Nanobody binding to a clostridial DUF370 protein

The site on this DUF370 domain-containing protein from Clostridia poses a mixed chemical problem. Its strands present hydrophobic side chains and backbone groups open to hydrogen bonding, with charged residues close by. A binder has to cover the oily surface while leaving the polar groups either paired or in water.

Target sequence: MYLHIGGEMMVPLDKIVLIIDLECGCFEEATKEFLDLALAEKKAFFVGKKERSRSVIITDDHVLYTPISVDTLTKRTHNCYI

Starting nanobody (VHH): QVQLVESGGGVVQPGRSLRLSCAASGFTDSIPYMGWYRQAPGKQRELVASIFVPFDTTNYADSVKGRFTISRDNSKNTMYLQMNSLKPEDTAVYYCAKDRDSSYDPDDLYWGQGTQVTVSS

Backbone model:
Amino acid sequence: MYLHIGGEMMVPLDKIVLIIDLECGCFEEATKEFLDLALAEKKAFFVGKKERSRSVIITDDHVLYTPISVDTLTKRTHNCYI
Amino acid sequence: QVQLVESGGGVVQPGRSLRLSCAASGFTDSIPYMGWYRQAPGKQRELVASIFVPFDTTNYADSVKGRFTISRDNSKNTMYLQMNSLKPEDTAVYYCAKDRDSSYDPDDLYWGQGTQVTVSS
């Protein structure tokens, strides 16, 4: 069971820890530090242009930035169950 | 300094197999996205197969599903395309492609020089 995150890229649902909405900019300080660390450690990957990212998907090993909204990603995860 | 070098192209009869290799060098980071594209004379370049390395998820064009297999050697930044049951319509220059700076944008990829594959009787 996979989640499409744009660019014909798919992520196994069982690897997803959290999906964060970048558009509200409402980050706890610990979340911001985590994202900054992942970027510094080269564990960030961007689908499309970096400035167009609307969501970030947290997985076990990587953080994945996508232009697809949290609302759309959430609907896709619900539709992938079963 | 970034370099993608394709190899393994050639002239073969229909129904035969070829294995293409793409060696990536000059990169300091892991390579999360690699793909094979092809361009036949007079046609637009099209995606053939790609791999999203963090999760080993693959994608194939409908025209090659079941015949082509993309893979990679994790230790050497080398990607392969196993092409079985080749058809004349598979005749094209095959290009290796890679993401730029951990960002996938089909208009802004690194490209190799290409390797010719010709399938004719």
């Amino acid at each position: 069971m996979y989640l499409h995150i744009g660019g014909e890229m798919m992520v196994p649902l069982d690897k997803i820890v959290l999906i964060i909405d970048l558009e509200c900019g409402c980050f706890e300080e610990a979340t911001k530090e985590f994202l900054d660390l992942a970027l510094a450690e080269k564990k960030a990957f961007f689908v499309g242009k970096k400035e167009r990212s609307r969501s970030v998907i947290i997985t076990d090993d990587h953080v994945l930035y996508t232009p697809i909204s949290v609302d759309t990603l959430t609907k896709r995860t619900h539709n992938c169950y079963i | 300094q970034v370099q993608l070098v394709e190899s393994g192209g050639g002239v073969v009869q229909p129904g035969r197999s070829l294995r293409l290799s793409c060696a990536a060098s000059g990169f300091t980071d892991s390579i999360p996205y690699m793909g094979w594209y092809r361009q036949a004379p007079g046609k637009q370049r099209e995606l053939v197969a790609s791999i999203f390395v963090p999760f080993d998820t693959t994608n194939y064009a409908d025209s090659v599903k079941g015949r082509f297999t993309i893979s990679r050697d994790n230790s050497k930044n080398t990607m392969y395309l196993q092409m079985n049951s080749l058809k004349p319509e598979d005749t094209a220059v095959y290009y290796c492609a890679k993401d730029r700076d951990s960002s996938y944008d089909p208009d802004d990829l690194y490209w190799g020089q290409g390797t010719q594959v010709t399938v004719s009787s």

Numbering runs sequentially along each chain and follows no antibody scheme. All structures and outcomes here come from computation, and none is measured. Each mutant makes one change to the incumbent, the best design so far, which at first is the starting nanobody.

1. P54->N in CDR2 lowers predicted affinity. The proline rests against target H62, and the mutant cannot be placed reliably on the target. Asparagine is more polar and flexible, so it may sacrifice both that contact and the loop's shape.

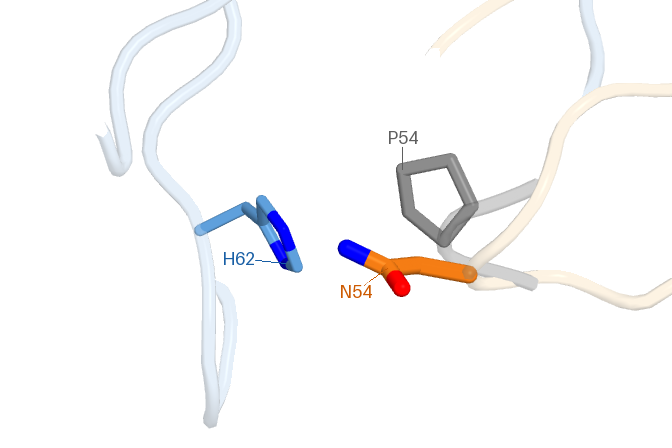
P54->N overlaid on the earlier pose beside target H62, with the old side chain gray, the new one orange and the target residue blue. These views use one predicted model apiece and draw its polar contacts as dashes; only those that persist from model to model count as bonds in the text.

2. With F52->T in CDR2, predicted affinity is lower. The phenylalanine covers a hydrophobic patch formed by target M9, F45 and L64. The mutant's binding mode is uncertain, but threonine is probably too short to span this patch.

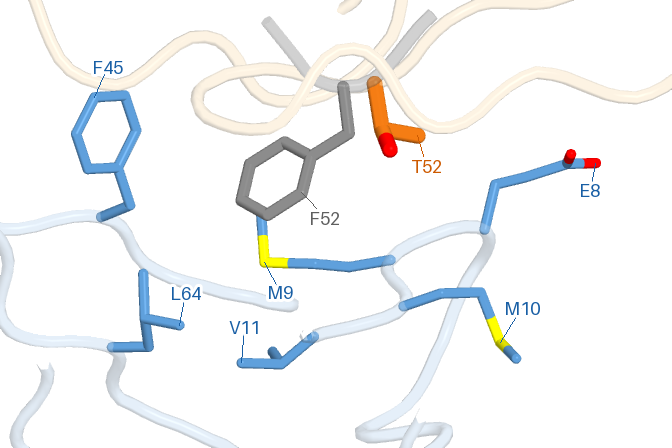
F52->T with target M9, F45, L64 and their neighbours.

3. D101->T in CDR3 gives lower predicted affinity. The aspartate only grazes target K50, and the mutant has no dependable model. Losing a negative charge near lysine could matter, although so faint a contact does not explain the result.

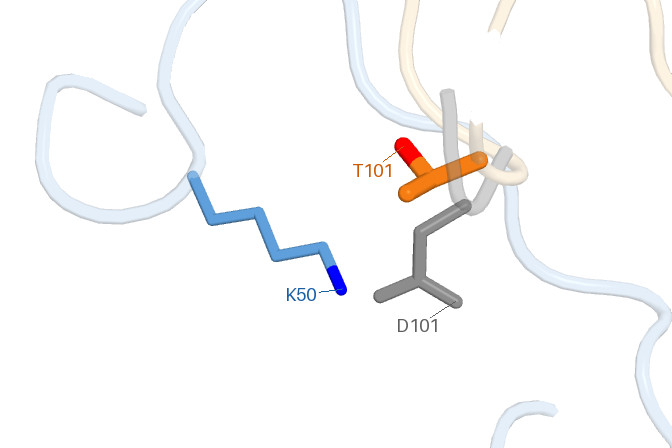
D101->T beside target K50.

4. Y104->S in CDR3 reduces predicted affinity. The tyrosine lies against target G7, M9 and F45, while its backbone hydrogen-bonds to the backbones of target F46 and G48. Serine's placement is unresolved. It could in principle keep those bonds, which suggests that the missing ring is the problem.

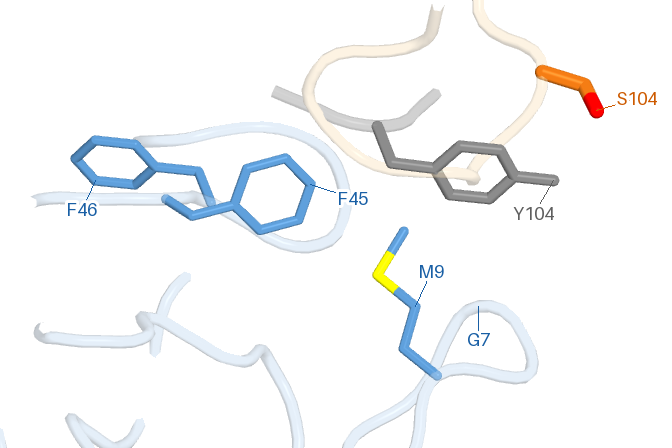
Y104->S overlaid on the earlier pose, with target G7, M9, F45 and F46.

5. N59->K in CDR2 leaves predicted affinity about the same. The asparagine touches target E8 and hydrogen-bonds to it, whereas lysine keeps only the contact. Despite the opposite charges, no salt bridge appears in the model. The hydrogen bond seems dispensable, and the incumbent stays as it is.

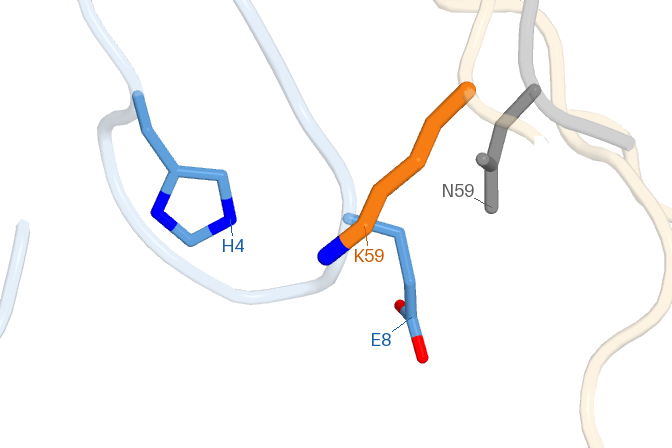
N59->K with target H4 and E8.

6. After D105->L in CDR3, predicted affinity is essentially unchanged. A salt bridge to target K49 gives way to packing against target G48 and K49, and binder S103 loses its hydrogen bond to the G48 backbone. The new packing may roughly offset the polar losses. The change is not kept.

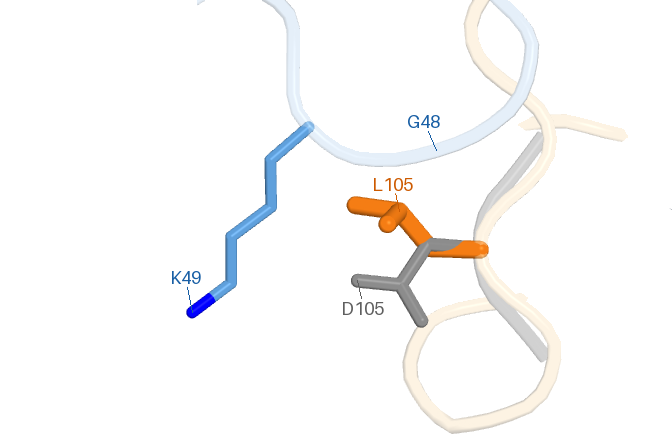
D105->L with target G48 and K49.

7. Y104->Q brings predicted affinity down. Glutamine reaches further than serine but offers no aromatic face to replace tyrosine's against target G7, M9 and F45. The mutant's contacts are uncertain, though length alone appears insufficient here.

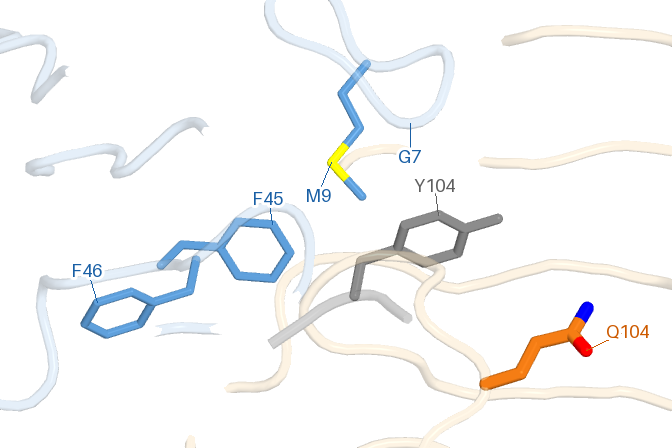
Y104->Q overlaid on the earlier pose, with target G7, M9, F45 and F46.

8. For Y104->N, predicted affinity is lower, and no reliable complex emerges. A short polar amide is a poor chemical match for target M9 and F45. Together with serine and glutamine, it suggests that this position depends on a broad hydrophobic surface.

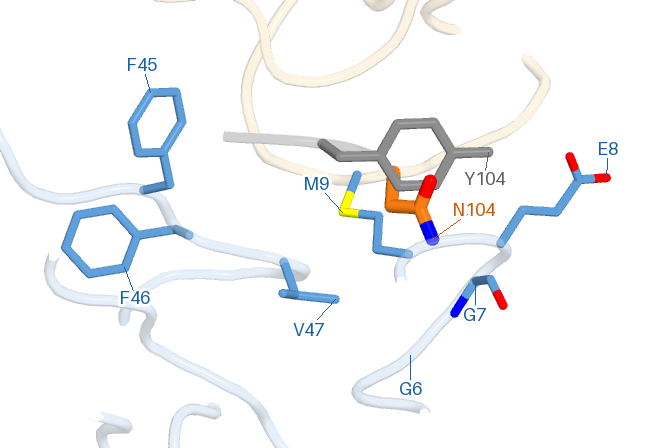
Y104->N with target G7, M9, F45, F46 and their neighbours.

9. F52->Y results in lower predicted affinity. The ring that meets target M9, F45 and L64 gains only a hydroxyl, yet the mutant cannot be positioned with confidence. The patch may lack room or a polar partner for that group. With the threonine result, this points to a need for both size and nonpolar character.

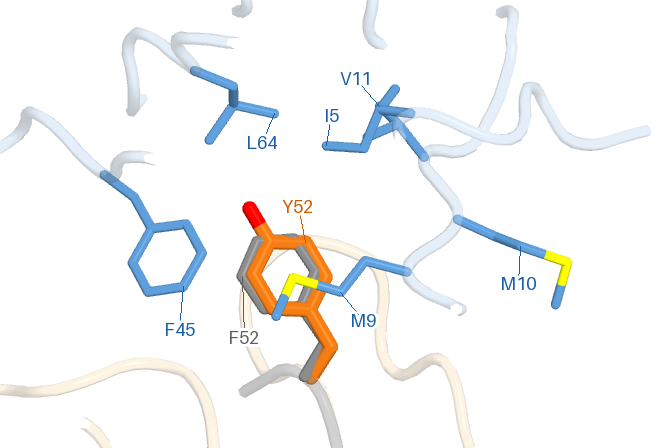
F52->Y overlaid on the earlier pose, with target M9, F45, L64 and their neighbours.

10. Predicted affinity falls with P54->T. Whether threonine keeps the contact with target H62 is unclear, because the modelled complex is unreliable. Neither it nor asparagine restrains the backbone as proline does, so loop geometry is a plausible common cause.

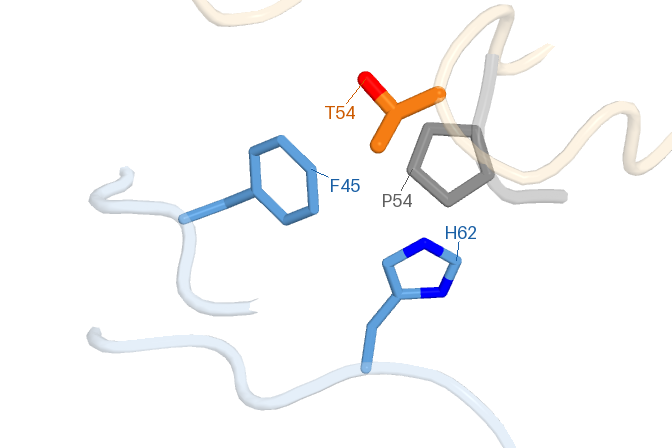
P54->T with target F45 and H62.

11. T57->R in CDR2 lowers predicted affinity. The threonine sits against target Y2 and M10 and hydrogen-bonds to the M10 backbone. Arginine's position is undetermined, but it is probably too long to reproduce this close fit. The starting nanobody remains the incumbent.

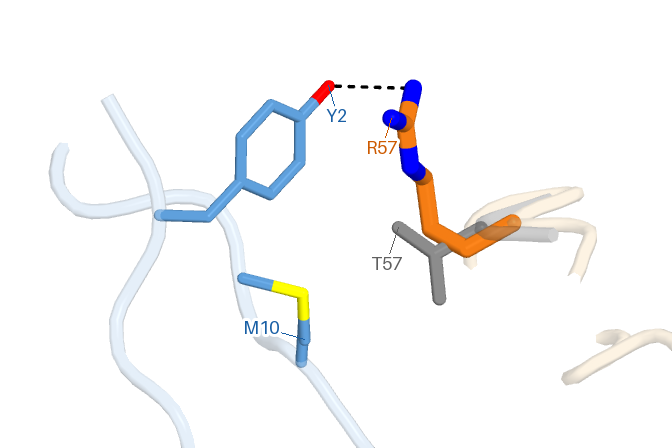
T57->R with target Y2 and M10.

12. With S102->L in CDR3, predicted affinity is higher. The main-chain hydrogen bond to target F46 survives, and leucine adds contact with target K42. Lysine's long hydrocarbon stem can suit a nonpolar neighbour, so the gain probably comes from added packing beside an intact backbone bond. This mutant becomes the incumbent.

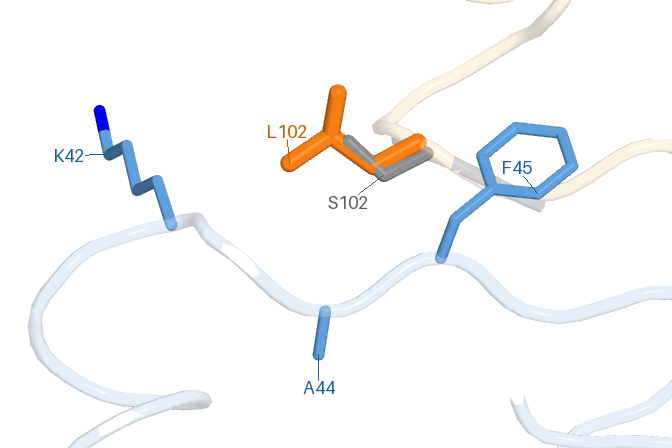
S102->L with target K42, A44 and F45.

13. D99->Q in CDR3 makes predicted affinity much lower. The aspartate leans on target F45, and the mutant has no trustworthy placement. That contact hardly explains so large a drop. The short, charged side chain may help organise CDR3, but this is conjecture. The incumbent keeps D99.

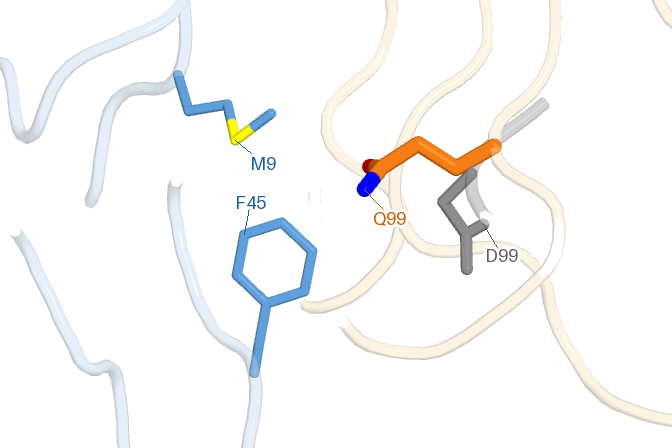
D99->Q with target M9 and F45.

14. S103->Y in CDR3 yields lower predicted affinity. Serine's hydrogen bond to the target G48 backbone is replaced by packing against target F46 and K50 and a hydrogen bond to K50. Elsewhere, binder N59, D99 and L102 lose their packing with target E8, F45 and K42, respectively. The large ring seems to gain local contacts by disturbing the wider interface, and it is not kept.

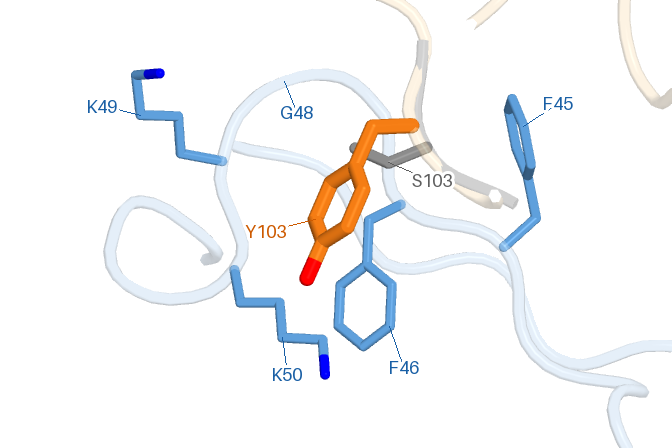
S103->Y with target F45, F46, G48, K49 and K50.

15. S103->V yields higher predicted affinity. Like tyrosine, valine gives up the bond to target G48 and meets target F46 and K50, but it does so without the losses elsewhere. A compact hydrophobic group apparently fits without displacing its neighbours. V103 joins L102 in the incumbent.

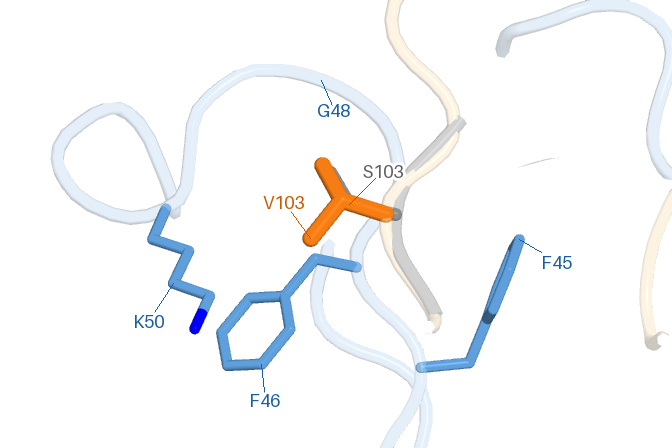
S103->V with target F45, F46, G48 and K50.

16. With P32->F in CDR1, predicted affinity is much higher. The proline sits against target F45, whereas phenylalanine only brushes it. The new contacts come from its neighbours: binder S30 hydrogen-bonds to target H62, and binder I31 settles against target F45 and H62. Replacing proline probably lets the loop rearrange, though its removal cannot be separated from the arrival of the aromatic ring. The change is kept.

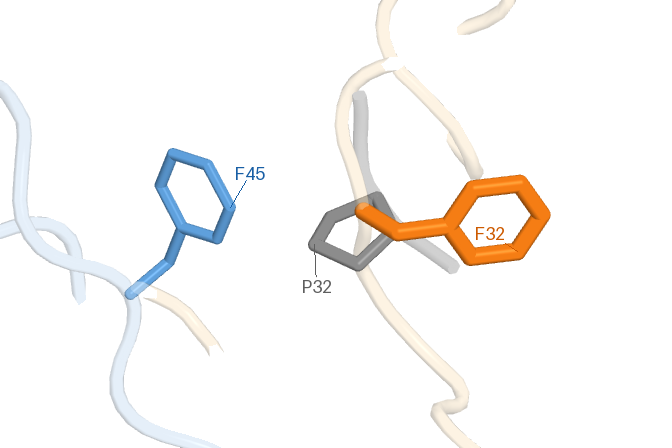
P32->F beside target F45.

The best design overall is P32->F/S102->L/S103->V. Its predicted affinity is much higher than that of the starting nanobody, and its interface is modelled with confidence.

Final sequence: QVQLVESGGGVVQPGRSLRLSCAASGFTDSIFYMGWYRQAPGKQRELVASIFVPFDTTNYADSVKGRFTISRDNSKNTMYLQMNSLKPEDTAVYYCAKDRDLVYDPDDLYWGQGTQVTVSS

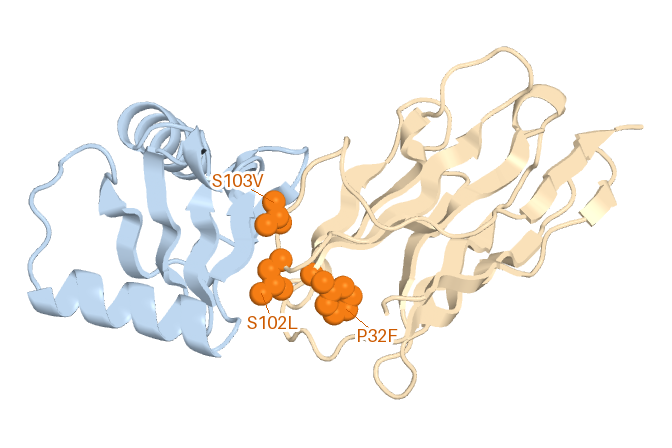
The whole final complex, with the target pale blue, the binder pale orange and the side chains that differ from the start as orange spheres.

The predictions favor a binder that covers target M9 and F45 with aromatic rings, specifically phenylalanine at binder position 52 and tyrosine at 104. They also favor keeping binder P54 against target H62, the small hydrogen-bonding T57 against target M10, and D99 beside target F45. Binder F55 makes broad contact around target V11, P12 and L64, but no mutant tests its importance.

In CDR3, the favored arrangement keeps the backbones of binder positions 102 and 104 bonded to target F46 and adds aliphatic side chains, leucine at 102 and the smaller valine at 103. In CDR1, phenylalanine is preferred to proline at 32, apparently because it lets binder S30 and I31 engage the target. Binder positions 59 and 105 tolerate lysine and leucine, respectively, without a predicted gain.

The changes to avoid, on these predictions, are polar nonaromatic residues at binder positions 52 or 104, an added hydroxyl at 52, loss of the proline at 54, and oversized side chains at 57 or 103. Threonine at 101 and especially glutamine at 99 also lower predicted affinity, so even an aspartate with little target contact can be worth keeping.